# A minibinder against a Bombilactobacillus GCN5-related N-acetyltransferase

The binder covers a mostly helical surface on a GCN5-related N-acetyltransferase from Bombilactobacillus. One target helix presents a largely nonpolar middle with lysines at both ends, and the start of a neighboring helix adds a valine, a glutamate and a glutamine.

Target sequence: MPLIYLRPSQKTDVPAIMAILTKAKKLLAADQIDQWQNGYPNVEQIQADIQQQISWVLMVNQTIAATAALMLTPEPTYRDIRQGHWHNSQPYATIHRIAVDPQLRGQRLSTILLSNLVTVGLQQQRFNFRVDTHPQNLRMQHVVQQAGFQKRGEIKVTDGLRWAYELNLPVIKA

Starting binder, 71 residues: MKIKIDISNPEEVEAFFKFAEKLAAEGKVDPEIVEAFIELIRENGRVFTFIAFFEYLQYYAGVEVDYTYKQ

A model of the two together, with the target as the first chain:
Amino acid sequence: MPLIYLRPSQKTDVPAIMAILTKAKKLLAADQIDQWQNGYPNVEQIQADIQQQISWVLMVNQTIAATAALMLTPEPTYRDIRQGHWHNSQPYATIHRIAVDPQLRGQRLSTILLSNLVTVGLQQQRFNFRVDTHPQNLRMQHVVQQAGFQKRGEIKVTDGLRWAYELNLPVIKA
Amino acid sequence: MKIKIDISNPEEVEAFFKFAEKLAAEGKVDPEIVEAFIELIRENGRVFTFIAFFEYLQYYAGVEVDYTYKQ
């Protein structure tokens, strides 16, 4: 059984994170999904996420197998949700730039990544979580739905339309 | 600046590593990140790691890399 755990990203993780993102961009292009085809996420974004202490990597033994950002500040693009609404206005965390090395078993690792990020968010007093995904990215839609996220509407980001999902957990008092 | 590299050729890969280390010594790129790229490539040598390394050098040092890979 491999050891699987989430940890904060470090500067020396940038090569492995970028390699995973390069693979993910190629697969999205091969599936004719126009997400991440204009350079984003680039090295500057990944370094900014690390500097802001919102970058995470999922380890499988000694290998970085996945990455994401857990954003604890409000996401401005989520203010203008359409075709629905967010079900909770309390402080929330947003999960961005989710990528799993496609040469590893992505469904289970994606679920473990999301579960661990939710736990980190709970430790930071966030009981509501938001994500967005491309309307044609069926794999990510399935992953977030299996993790308990529910579709709440549509948002517009710089490079197009995204479907918005939300996970609302009960407030846990110490 | 443009460079060409056959990433299947170990001598060309080692020359590229020295070039990247020189850029780091000149302050154009972060030496810790360059070293981490080199270590990752030596460990598994994957083409996607090379592509990521080229993107890093292009973004911070303006180096454009034209590469070949023989399967």

The binder's helix 2 and the loop before it lie over target Lys11, Thr12, Pro15 and Ala16. Its helix 3 runs across target Met18, Thr22, Lys23 and Lys26 and reaches Val43, Glu44 and Gln47.

All structures and binding effects described here come from computation, not observation. Each design makes one change to the template, meaning the best binder up to that point, and is compared with it.

## Around target Pro15 and Asn42

A36Q is predicted to weaken binding greatly. Binder Ala36, in helix 2, packs against target Thr12 and Pro15, whereas the glutamine version has no reliable modelled placement. The helices probably sit too close here to admit a long polar side chain.

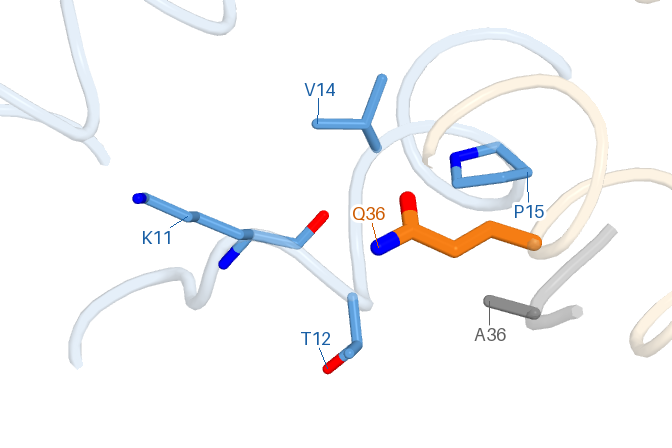
A36Q beside target Lys11, Thr12, Val14 and Pro15, with the old side chain in gray, the new one in orange and target residues in blue. The close-ups each come from a single predicted structure, whose polar contacts are dashed; some don't hold up in repeat predictions, and the text doesn't count them.

E55R gives a large predicted loss. Binder Glu55, in helix 3, only grazes target Met18, Thr22, Lys25, Gly39 and Asn42, yet with arginine the complex cannot be modelled with confidence. A longer, positive side chain may crowd this spot or repel Lys25.

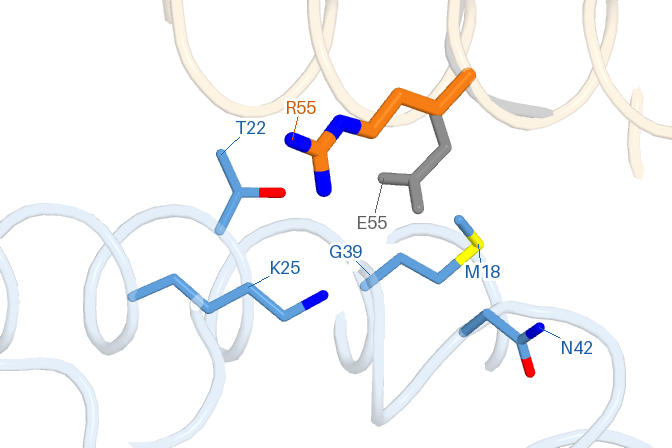
E55R laid onto the template's pose, with target Met18, Thr22, Lys25, Gly39 and Asn42.

With Y59M, predicted affinity decreases sharply. Binder Tyr59, in helix 3, packs against target Val43 and Glu44 and hydrogen-bonds to Glu44, while methionine, which has no hydroxyl, rests on Asn42 instead. Binder Tyr60 also loses its hold on Val43 and Gln47. New contacts, from binder Asp30 to target Gln47 and from binder Ile33 to target Val14 and Gln47, do not appear to compensate.

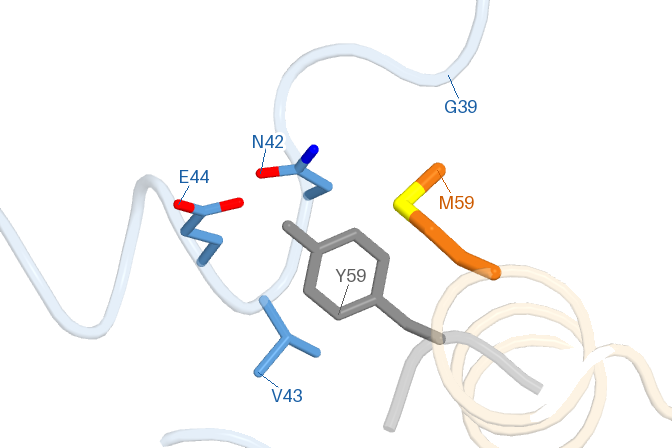
Y59M with target Gly39, Asn42, Val43 and Glu44.

E55D is expected to hurt considerably. Aspartate keeps the charge of binder Glu55 but is a carbon shorter, and the light touches around target Met18 and Lys25 give way to no lasting contact. Negative charge alone is therefore not enough. Glutamate's reach, or its greater comfort in a helix, may matter, though such faint contacts do not fully explain the loss.

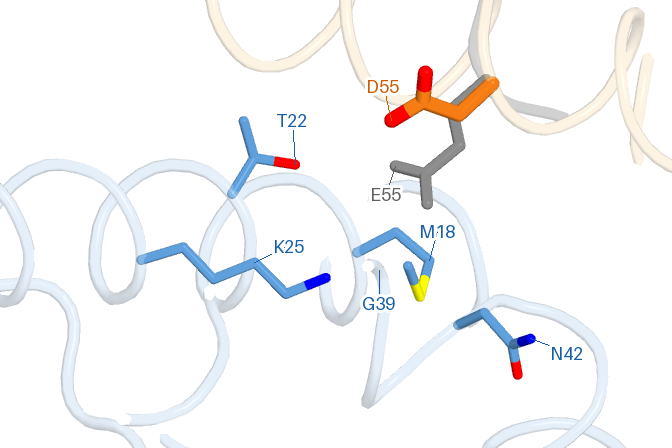
E55D with target Met18, Thr22, Lys25, Gly39 and Asn42.

## Along the target helix from Lys11 to Lys26

F48M is predicted to destabilize the complex. Binder Phe48, early in helix 3, lies against target Thr22, Lys23 and Lys26. Methionine still meets both lysines but lets go of Thr22, so it seems to give up packing without offering anything in return.

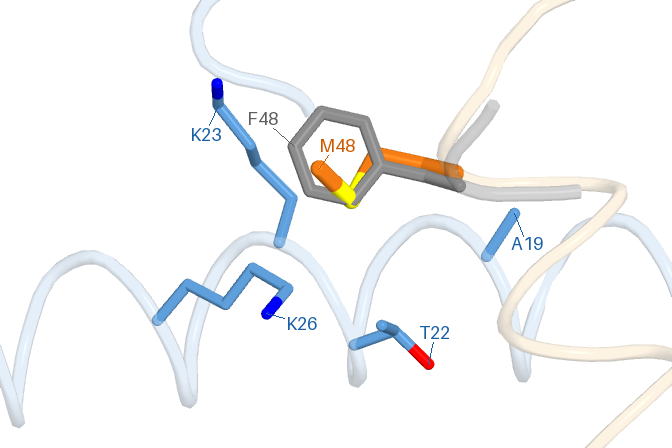
F48M with target Ala19, Thr22, Lys23 and Lys26.

A36M brings a steep predicted loss. The snug contact of binder Ala36 with target Thr12 and Pro15 is replaced by a model with no dependable pose. Since nonpolar methionine fares badly just as polar glutamine does, size is the likelier obstacle.

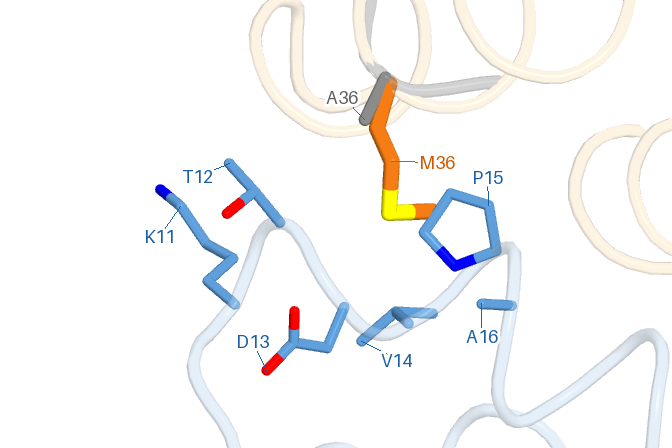
A36M laid onto the template's pose, with target Lys11, Thr12, Asp13, Val14, Pro15 and Ala16.

For F48W, predicted affinity decreases. Like methionine, tryptophan keeps the contacts of binder Phe48 with target Lys23 and Lys26 but loses Thr22. Further along the helix, binder Tyr59 comes off target Val43, which suggests that the larger ring disturbs the seating of helix 3.

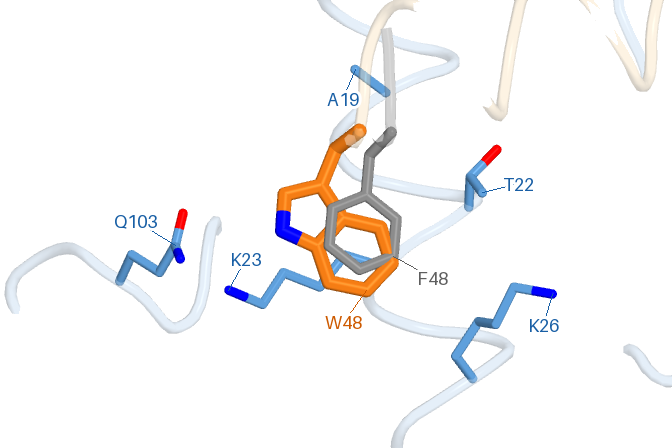
F48W with target Ala19, Thr22, Lys23, Lys26 and Gln103.

F37G is predicted to weaken binding severely. Binder Phe37, in helix 2, packs against target Pro15, and without its ring no trustworthy complex emerges. Glycine removes a nonpolar partner for the proline and may also loosen the binder's helix.

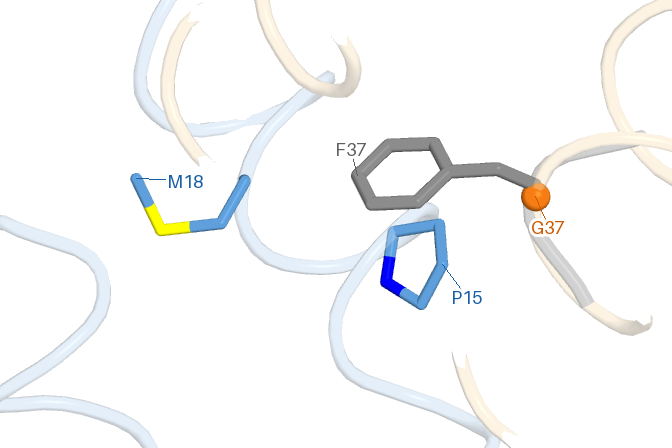
F37G with target Pro15 and Met18.

I33F is expected to hurt badly. Binder Ile33, in helix 2, rests against target Lys11, whose side chain has a nonpolar stem. With phenylalanine the binder's position becomes uncertain, perhaps because a broad, rigid ring does not fit the space that isoleucine fills.

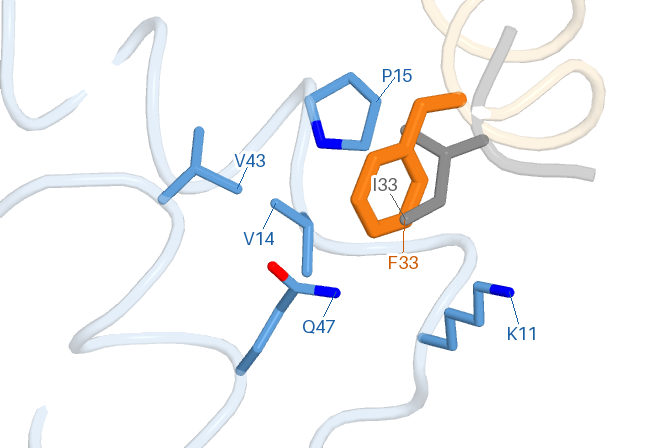
I33F with target Lys11, Val14, Pro15, Val43 and Gln47.

A52E is predicted to destabilize the complex strongly. Binder Ala52, in helix 3, sits on target Met18, and the glutamate version yields no convincing pose. It probably forces both bulk and charge into a close nonpolar contact, where a carboxylate would shed water without finding a partner.

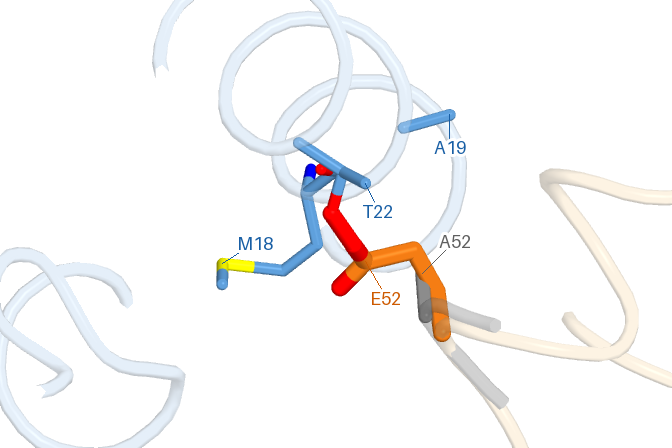
A52E with target Met18, Ala19 and Thr22.

D30Q leads to a large predicted loss. Binder Asp30, in the loop before helix 2, packs against target Lys11 and forms a salt bridge with it. Neutral glutamine cannot keep that charge pairing, and the complex is no longer modelled reliably. The bridge may help to fix this end of the binder, although aspartate could also be shaping the loop.

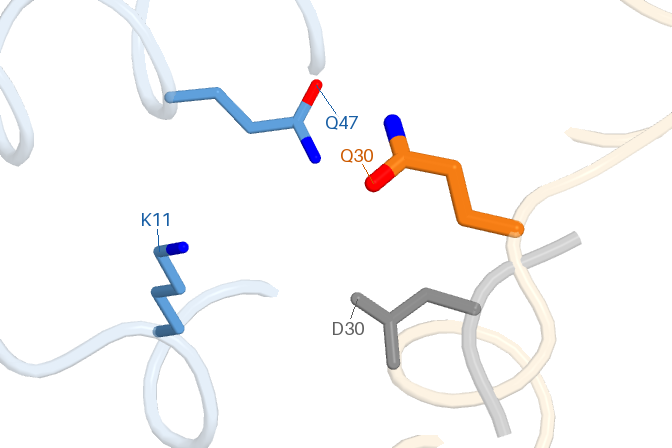
D30Q with target Lys11 and Gln47.

## The binder's tail and helix 3

Y69E is predicted to strengthen binding, and this design becomes the template. Binder residue 69 lies in a loop near the C-terminus and makes no lasting target contact as either tyrosine or glutamate, so the contacts do not explain the gain. An effect on the binder's own fold or overall charge is possible.

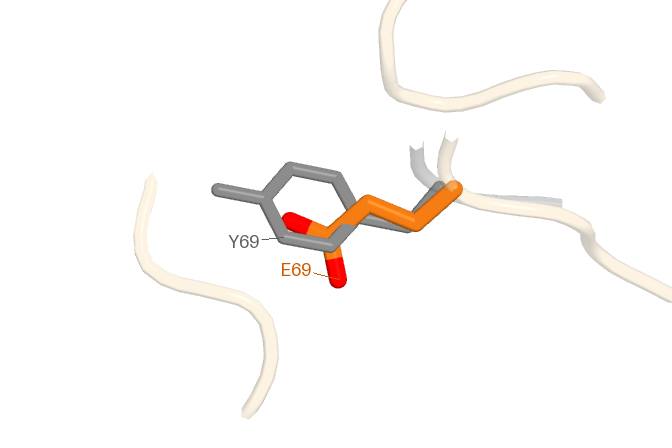
Y69E, with no target residue near enough to be drawn.

With F48D, predicted affinity increases, and the change joins Y69E in the template. Aspartate keeps the packing of binder Phe48 against target Thr22, Lys23 and Lys26 and adds a salt bridge to Lys26. Methionine and tryptophan both lose Thr22 and carry no charge. Together these designs suggest that the position rewards keeping Thr22 and pairing with a lysine more than it rewards nonpolar bulk.

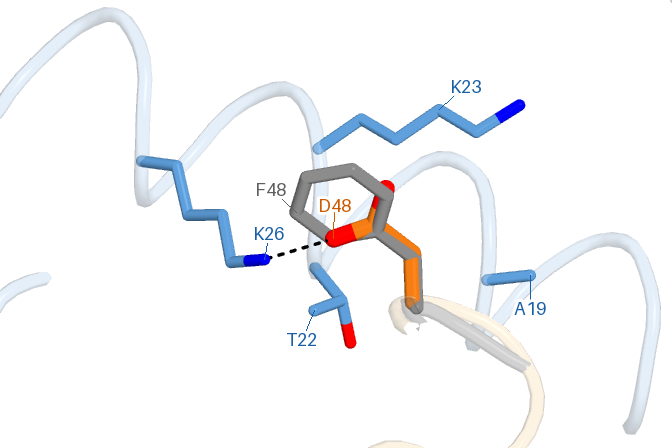
F48D with target Ala19, Thr22, Lys23 and Lys26.

Y56I is expected to hurt a great deal. Binder Tyr56, in helix 3, packs against target Val43, while the isoleucine version finds no secure placement. A shorter, branched side chain probably cannot span the gap or supply the flat surface of the ring.

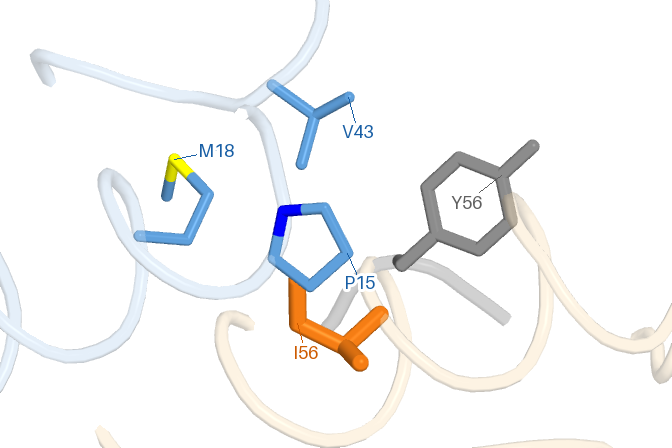
Y56I with target Pro15, Met18 and Val43.

## The Pro15 contact and the binder's periphery

F37Y produces a large predicted loss. Tyrosine adds only a hydroxyl to binder Phe37, yet the packing on target Pro15 gives way to an unreliable pose. The tip of the ring may lie where there is neither room nor a hydrogen-bonding partner for a polar group.

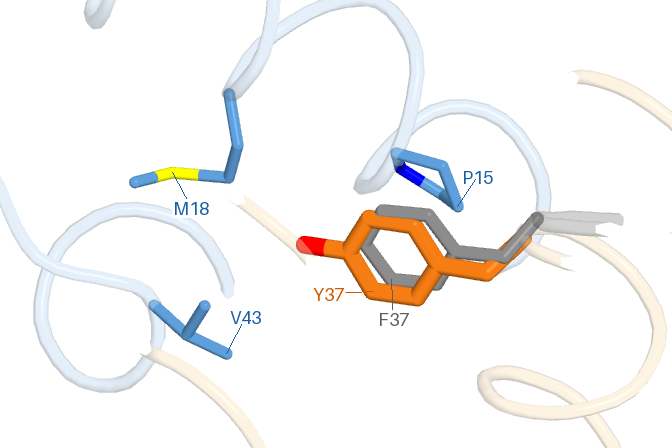
F37Y with target Pro15, Met18 and Val43.

D66N leaves predicted affinity about the same and is not carried forward. Binder residue 66, in the second strand, has no sustained contact with the target before or after. Removing a charge this far from the interface appears to matter little.

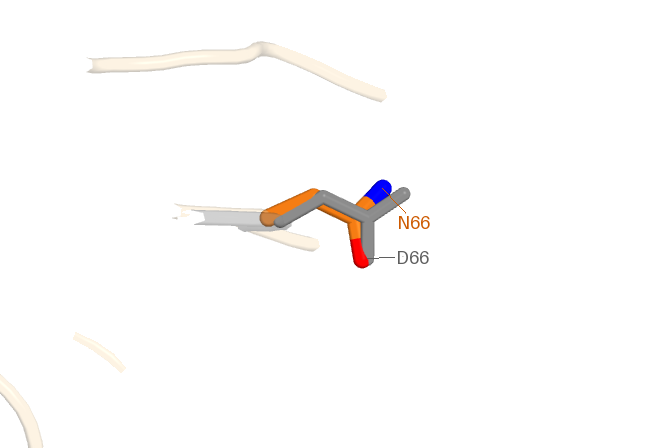
D66N, with no target residue near enough to be drawn.

R46D is predicted to stabilize the complex and enters the template alongside F48D and Y69E. Binder Arg46, in the loop before helix 3, hydrogen-bonds to target Gln103, but in the starting design it also holds a positive charge near target Lys23. Aspartate trades the hydrogen bond for a salt bridge with Lys23. Matching the lysine's charge is the likely source of the gain.

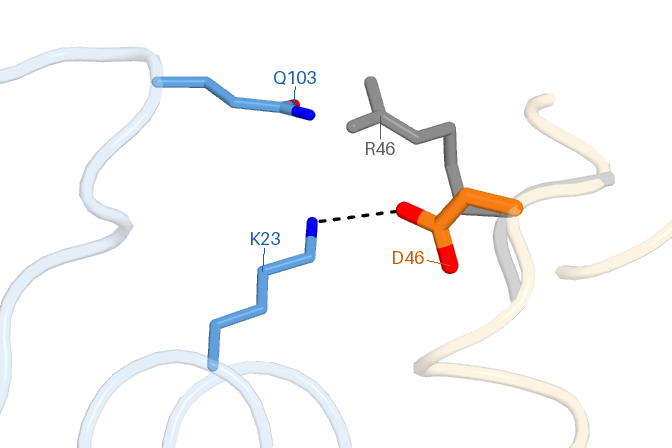
R46D with target Lys23 and Gln103.

F37M is predicted to weaken binding substantially and is not kept. Methionine still packs against target Pro15, as binder Phe37 does, but the binder takes up a different pose. Taken with glycine and tyrosine, this suggests that the position needs the particular shape of a wholly nonpolar ring, and that merely touching the proline is not enough.

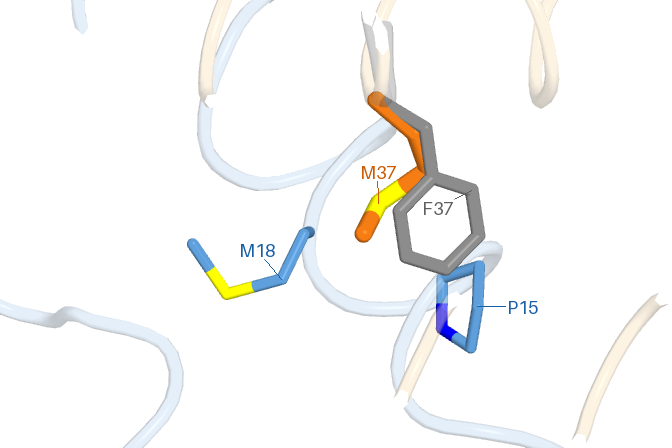
F37M, with the old binder laid onto the new pose and target Pro15 and Met18 drawn.

## The whole interface

The best design is R46D/F48D/Y69E. Its predicted binding is far stronger than that of the starting binder, and its interface is modelled with confidence.

Final binder: MKIKIDISNPEEVEAFFKFAEKLAAEGKVDPEIVEAFIELIRENGDVDTFIAFFEYLQYYAGVEVDYTEKQ

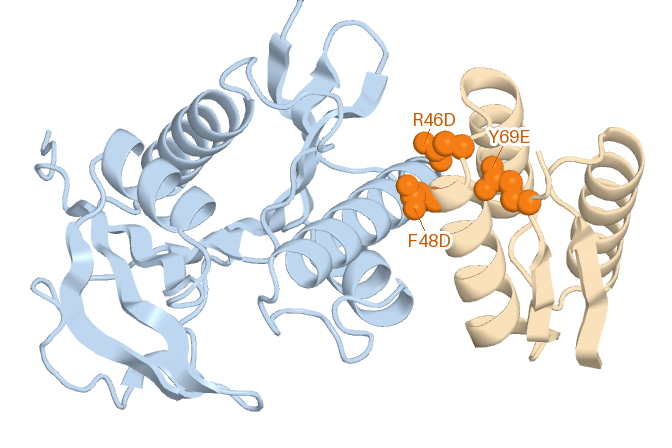
The whole final complex, with the target in pale blue, the binder in pale orange and the side chains that differ from the start as orange spheres.

The predictions favor acidic side chains facing the lysines at both ends of the target's main contact helix. Binder Asp30 and Glu32 pair with target Lys11, while binder Asp46 and Asp48 pair with target Lys23 and Lys26, respectively. Position 48 does best when it also stays against target Thr22.

Between these charged ends, the predictions favor a close nonpolar fit. That means alanine at binder positions 36 and 52, against target Pro15 and Met18, with Ile33 and Phe37 also meeting Pro15. Binder Leu40 and Ile51 complete the packing, although they, like Glu32 and Tyr60, are never varied. On the neighboring target helix, binder Tyr56, Tyr59 and Tyr60 cover Val43, and the latter two hydrogen-bond to Glu44 and Gln47. Glutamate is preferred at binder positions 55 and 69, for reasons the contacts leave unclear.

The predictions argue against larger side chains at binder positions 33, 36 and 52, against glycine, tyrosine or methionine at 37, and against giving up the rings at 56 and 59. They also disfavor removing the acid at 30, replacing Glu55 even with aspartate, and placing positive charge beside the target's lysines.